Nanobody variants against a bacterial ferredoxin family protein

A phenylalanine on a short helix marks the binding site on this target, a bacterial ferredoxin family protein. The site also takes in acidic loops and a helix bearing more phenylalanines.

Target sequence: MKEWRGIPREEIDWCPTIDVEKCSGCRACVEFCPNDVLDFDEAAGKARVKNPFNCVVECRACAKLCPVDAIDFPDEKKFTSFIKEKLARKGEK

Starting nanobody: QLQLVESGGGLVQAGGSMRLSCAASRNIIDYLVGWHRQAPGKQRELVAKIIYEGTKYADSVKGRFTISRDNTKNTVYLQMNSLKVEDTAVYYCAARDLKYLSDYWGQGTQVTVSS

Predicted starting complex, target first:
Amino acid sequence: MKEWRGIPREEIDWCPTIDVEKCSGCRACVEFCPNDVLDFDEAAGKARVKNPFNCVVECRACAKLCPVDAIDFPDEKKFTSFIKEKLARKGEK
Amino acid sequence: QLQLVESGGGLVQAGGSMRLSCAASRNIIDYLVGWHRQAPGKQRELVAKIIYEGTKYADSVKGRFTISRDNTKNTVYLQMNSLKVEDTAVYYCAARDLKYLSDYWGQGTQVTVSS
């Protein structure tokens, strides 16, 4: 996805973060995501973020399916404010 | 509270190279870290950013600048090659908390490219 609501995707800081201490190594998130956002670090036995900018903006599916709640995403209110600011700057062209 | 300190700026001739460093007061592995620059009379602009293995660059610096990190030193670098006079600016390191999108800024380091 090159743009989201007219904003270049790389300007949007939306991606999962993984708490490796909680991660059980079950691979569910890696196998689920169709966008190649995550891969599996075989040496650590943990999921990791590979392509953060491939994550669909506002998608949280991997966090919802994680059985140990190791995956988090940006706070909704803070993200909404961030997007409002980006859209305002785009309109100033 | 996260503190960022830039270093490595100075005067360089066009065509030259320079490496900027951004030292963080604590671990920044889960932060989006970026270099921004502001030339006199211009708006501050993103130059490059890094988050995990992902990097993005402004079109004006692609192929010339490389952002990297050393997590053992809590430091992010900007390698600037083939410098042009238009690269002259104050360069700022910024880190963004990935959960709350809170920004932390360094004080900036001057880069001056002479012809």

Numbering is sequential along each chain, not an antibody scheme. All structures and outcomes here are computed, and none is measured in an experiment.

In the starting model, the binder's CDR2 covers that phenylalanine, target Phe53, and its neighbour Pro52. CDR3 forms salt bridges with target Asp13 and Asp72 and reaches Phe79 and Phe82. Each candidate is made from the best design so far, called the parent sequence, and compared with it.

1. Binder Gly54, a CDR2 residue that only grazes target Pro52 and Phe53, changes to Tyr. The candidate is predicted to bind better and becomes the parent sequence. The new ring lies against both residues, and covering this nonpolar patch probably outweighs the contacts lost elsewhere, including the salt bridge from binder Lys49 to target Asp13.

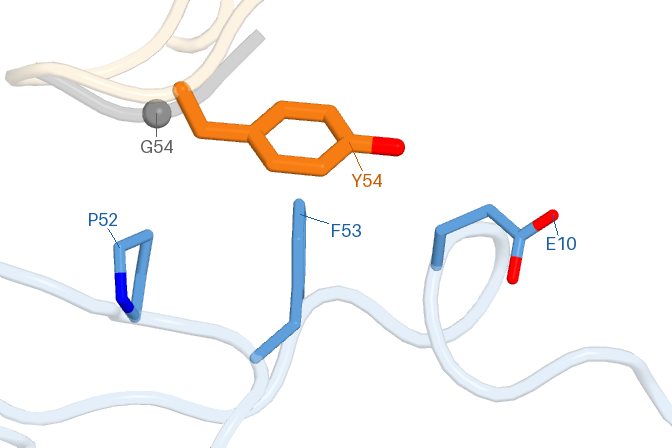
Gly54 to Tyr, with the old residue in gray, the new side chain in orange, and target Glu10, Pro52 and Phe53 in blue. The close-ups each come from a single predicted structure, whose polar contacts are dashed; some don't hold up in repeat predictions, and the text doesn't count them.

2. Two binder edits come together: Tyr54 to Lys, over target Pro52 and Phe53, and CDR3 Arg96 to Tyr, replacing a side chain that pairs with target Asp13 and touches Phe82. The result is a large predicted loss, and neither is kept. The complex cannot be modelled reliably, so removal of the ring, the salt bridge or both may be responsible.

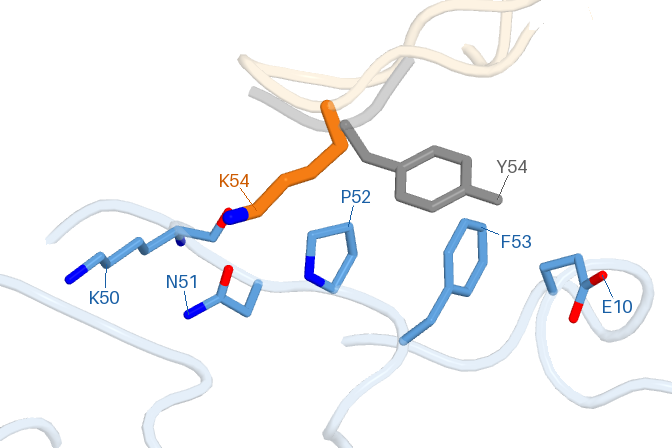
Tyr54 to Lys, laid onto the earlier design's pose, near target Glu10, Pro52 and Phe53.

3. This candidate changes binder Tyr54 to Asn, again over target Pro52 and Phe53, and CDR3 Tyr100 to Asn, at a position that brushes target Asp75 and Lys78. The pair is expected to enhance affinity and is carried forward. Asn54 touches Pro52 and hydrogen-bonds to the target backbone at Lys50, while Asn100 stays peripheral. Binder Ile51 gains contact with target Pro52, and binder Tyr52 bonds to the backbone of target Pro16. CDR2 may sit better, though neither edit is isolated here.

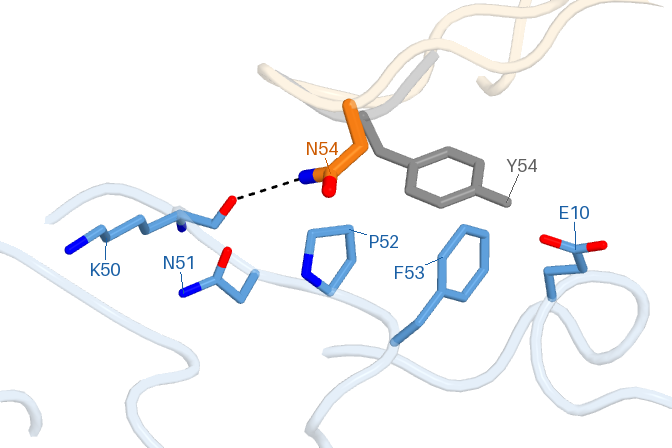
Tyr54 to Asn beside target Lys50, Pro52 and Phe53.

4. In CDR1, binder Asp30, which rests against target Thr17, becomes Asn. This is a predicted gain and enters the parent sequence. Asn30 keeps that contact and adds a hydrogen bond to the backbone of target Ile18, plausibly because an amide can donate a hydrogen where a carboxylate cannot.

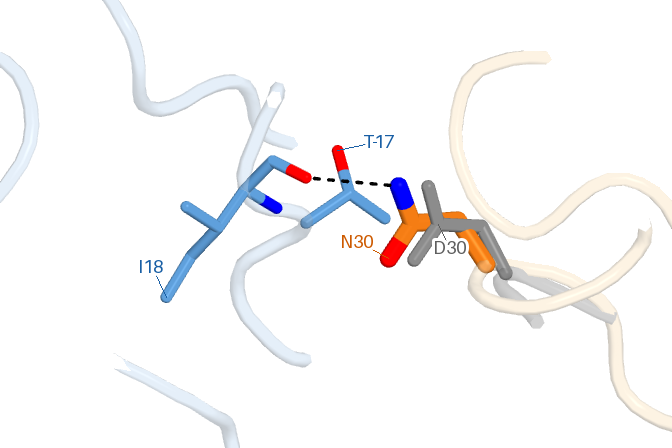
Asp30 to Asn beside target Thr17 and Ile18.

5. Binder Tyr52 to His replaces a CDR2 ring that contacts target Val49 and Pro52 and bonds to the Pro16 backbone. The candidate is expected to be a weaker binder, so Tyr stays. His52 retains only Val49, suggesting that the smaller, more polar ring covers this surface poorly.

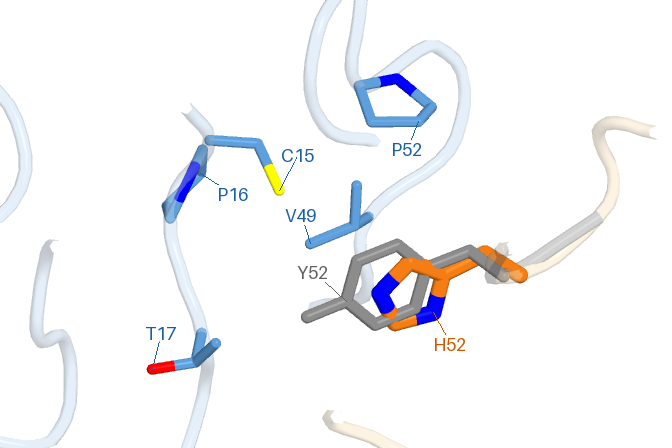
Tyr52 to His near target Pro16, Val49 and Pro52.

6. Binder Asn100, in marginal contact with target Lys78, returns to Tyr. Predicted binding is about the same, and Asn stays. Tyr also just skims Lys78, which hints that position 54 mattered more in candidate 3.

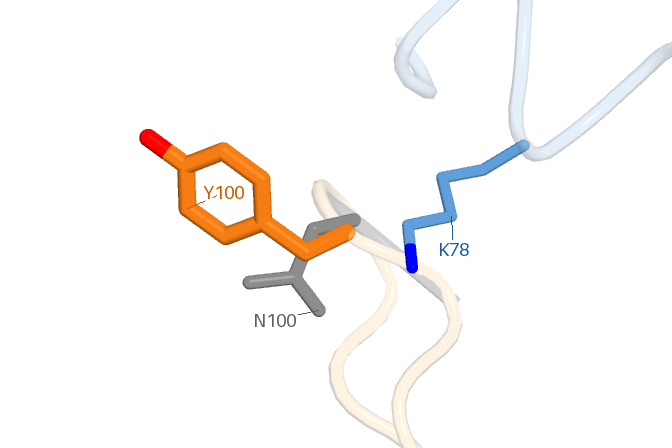
Asn100 to Tyr beside target Lys78.

7. The binder edits are Asn54 to Tyr and Lys99 to Tyr. Asn54 meets target Lys50 and Pro52, while Lys99 in CDR3 has a salt bridge to target Asp72 and a backbone bond to Asp75. The candidate is predicted to bind far worse and is dropped. Tyr54 covers target Pro52 and Phe53. Tyr99 keeps the backbone bond and lies along target Phe73 to Asp75, but the salt bridge disappears and binder Leu101 leaves target Pro74. Since Tyr54 was favorable earlier, the lost charge pair is the likelier cause.

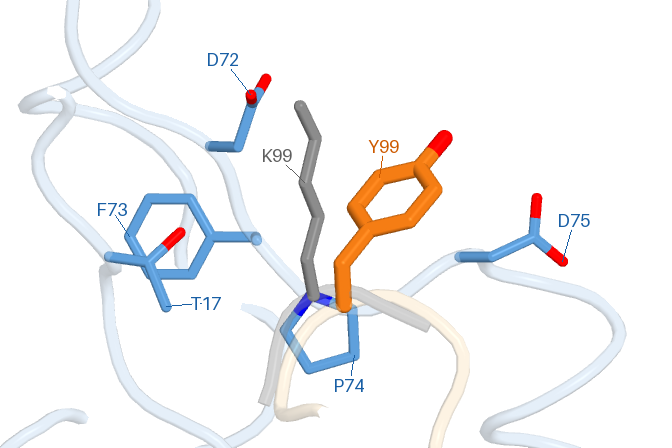
Lys99 to Tyr along target Asp72, Phe73, Pro74 and Asp75.

8. Binder Leu32 to Phe comes with Leu101 to His. Leu32 in CDR1 hardly reaches target Asp13, whereas Leu101 in CDR3 nestles among target Pro74, Phe79 and Phe82. The pair is expected to reduce affinity sharply and is not kept. Phe32 meets target Asp13, Cys15 and Phe53, and His101 trades Pro74 for Lys78. A polar ring in a hydrophobic patch, extra bulk at position 32, or both could be the cause.

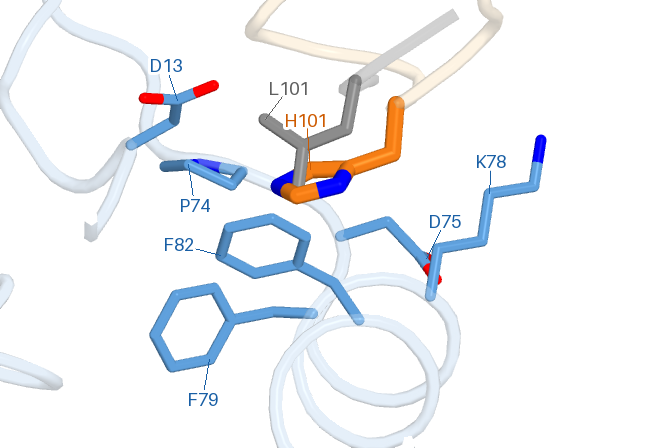
Leu101 to His among target Pro74, Lys78, Phe79 and Phe82.

9. Binder Leu98, a CDR3 residue against target Asp13, becomes Ile. Expected affinity is essentially unchanged, and Leu stays. Ile98 adds target Thr17 and Pro74, but among other shifts binder Ile51 loses target Pro52 and binder Leu101 loses target Phe82, so the changes may cancel.

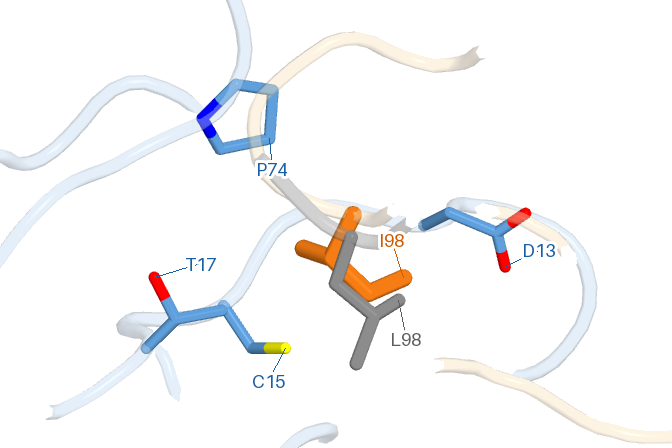
Leu98 to Ile near target Asp13, Thr17 and Pro74.

10. Binder Ile51 to Trp and Tyr52 to Met alter CDR2 neighbours that together touch target Pro16, Val49, Pro52 and Phe53. A large predicted loss follows, and the parent sequence stands. No dependable pose is available to explain it. Trp may be too bulky, or flexible Met may be a poor substitute for a flat ring.

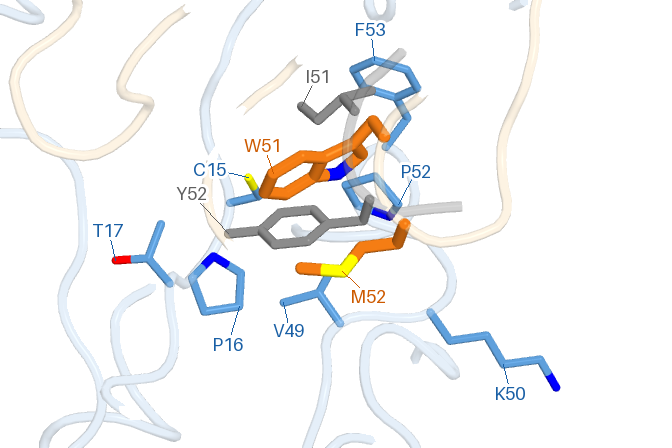
Ile51 to Trp and Tyr52 to Met, with target Pro16, Val49, Pro52 and Phe53.

11. Binder Leu32, at the fringe of target Asp13, becomes Asn, and binder Asn54, against target Lys50 and Pro52, becomes Tyr. The candidate is expected to be a stronger binder, and both edits are kept. Asn32 hydrogen-bonds to Asp13, and binder Arg96 fits closer to the same residue. Tyr54 lies against target Glu10 and Phe53. A polar partner probably suits the aspartate better than leucine does, but the credit cannot be divided between the edits.

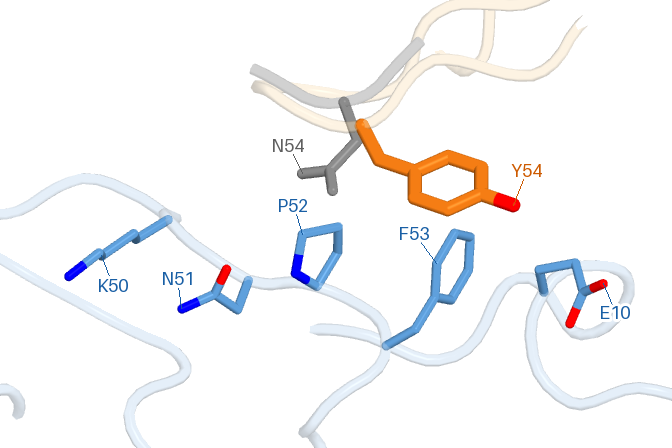
Asn54 to Tyr near target Glu10, Lys50, Pro52 and Phe53.

12. Binder Lys56 in CDR2, salt-bridged to target Glu10, changes to Tyr. Predicted binding holds level, and Lys stays. Tyr56 finds no lasting target contact, so the bridge seems to add little, as is common for charge pairs exposed to water.

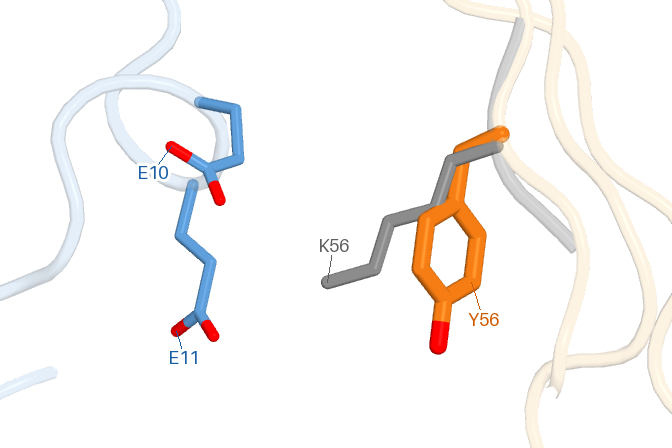
Lys56 to Tyr near target Glu10 and Glu11.

13. Binder Asn30, touching target Thr17 and bonded to the Ile18 backbone, returns to Asp. The candidate is predicted to bind about as well, and Asn stays. The Ile18 bond goes, as does the bond from binder Tyr52 to target Pro16. The contacts do not explain why this exchange mattered in candidate 4 but not here.

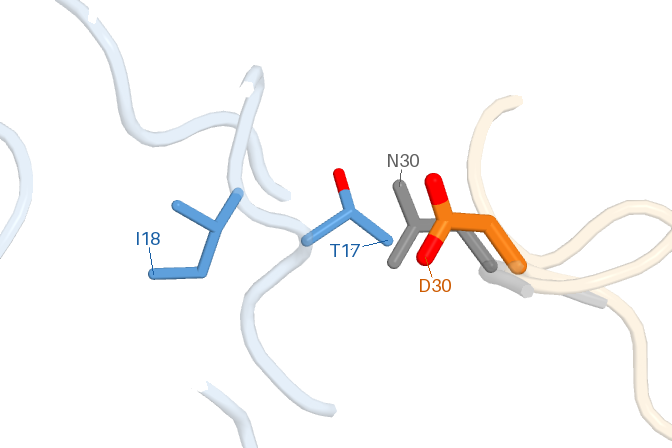
Asn30 to Asp beside target Thr17 and Ile18.

14. Binder Tyr52 to Phe is paired with Glu53 to Arg in CDR2. Tyr52 contacts target Pro16, Val49 and Pro52, while Glu53 scarcely meets target Lys50. No clear change in affinity is expected, and neither edit is kept. Phe52 holds Val49 and Pro52 without the Pro16 bond. Arg53 forms a salt bridge with target Asp39 and bonds to the Val49 backbone, but sits near the like charge of target Arg48. Gains and costs may balance.

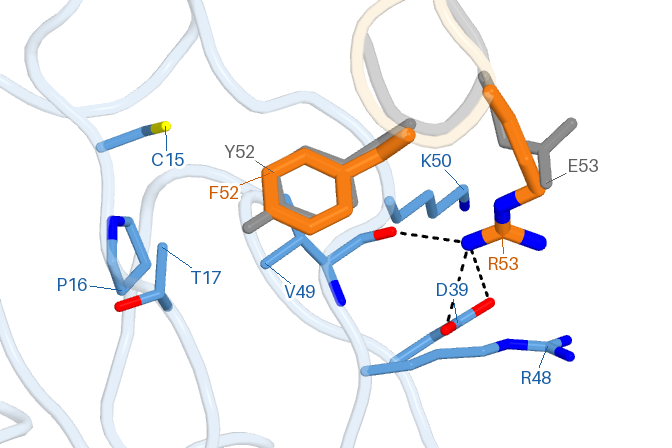
Tyr52 to Phe and Glu53 to Arg, with target Pro16, Asp39, Arg48 and Val49.

15. Binder Leu101, set among target Pro74, Phe79 and Phe82, becomes Asn. The candidate is predicted to bind worse, so Leu stays. Asn101 reaches only Phe82, and binder Arg96 sits less snugly against target Asp13. As with His in candidate 8, a polar side chain seems ill suited to this hydrophobic patch.

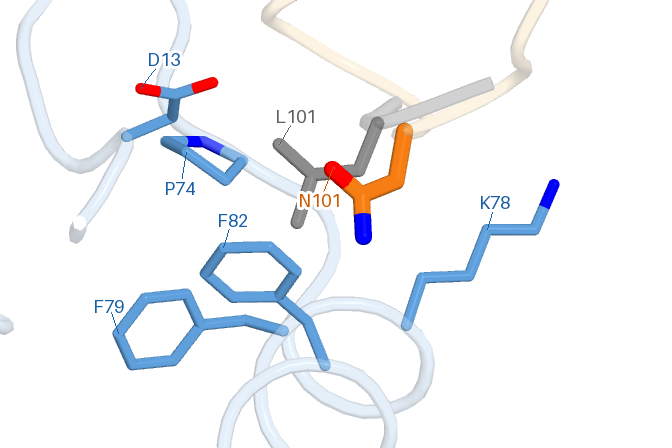
Leu101 to Asn among target Pro74, Phe79 and Phe82.

16. Binder Ile51, lying against target Pro52 and Phe53, becomes Leu. Predicted affinity is similar, and Ile stays. Leu51 keeps both contacts, so a nonpolar side chain of this size appears sufficient. Elsewhere, binder Leu98 gains target Thr17, and binder Tyr52 loses its bond to target Pro16.

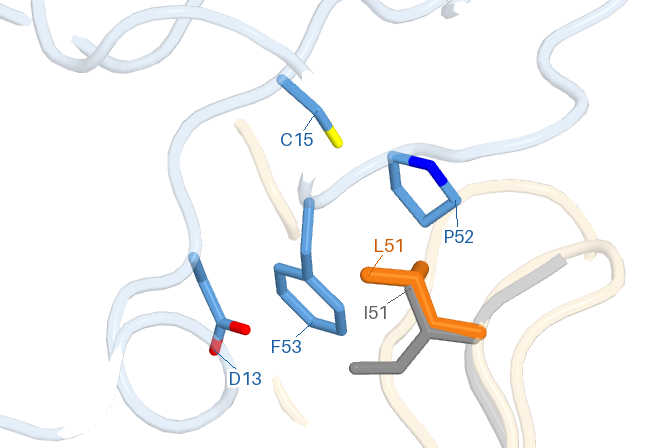
Ile51 to Leu beside target Pro52 and Phe53.

The best design overall is candidate 11, which differs from the start by Asp30 to Asn, Leu32 to Asn, Gly54 to Tyr and Tyr100 to Asn. It is predicted to bind far better than the start, with a confidently modelled interface.

Final sequence: QLQLVESGGGLVQAGGSMRLSCAASRNIINYNVGWHRQAPGKQRELVAKIIYEYTKYADSVKGRFTISRDNTKNTVYLQMNSLKVEDTAVYYCAARDLKNLSDYWGQGTQVTVSS

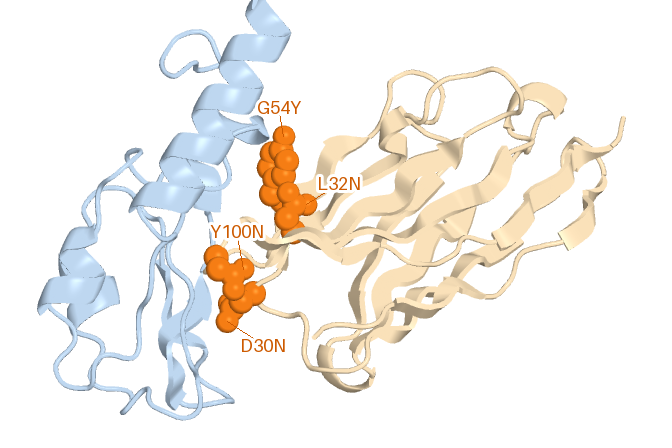
The whole final complex, with the target in pale blue, the binder in pale orange and side chains that differ from the start as orange spheres.

The predictions favor a binder that covers both hydrophobic patches of this target. Binder Leu101 suits target Pro74, Phe79 and Phe82. Around target Val49, Pro52 and Phe53, the favored binder residues are Ile or Leu at 51, Tyr or perhaps Phe at 52, and Tyr or Asn at 54.

They also favor partners for the target's aspartates: binder Arg96 and Asn32 at Asp13, and binder Lys99 at Asp72, although this evidence comes from paired edits. Binder Asn30 helps in only one of two backgrounds, while positions 56, 98 and 100 tolerate the replacements tried.

The predictions argue against polar residues at binder position 101 and His at 52. Less certainly, they also disfavor large rings at 32 or 51, Met at 52, Lys at 54, and loss of the positive charge at 96 or 99.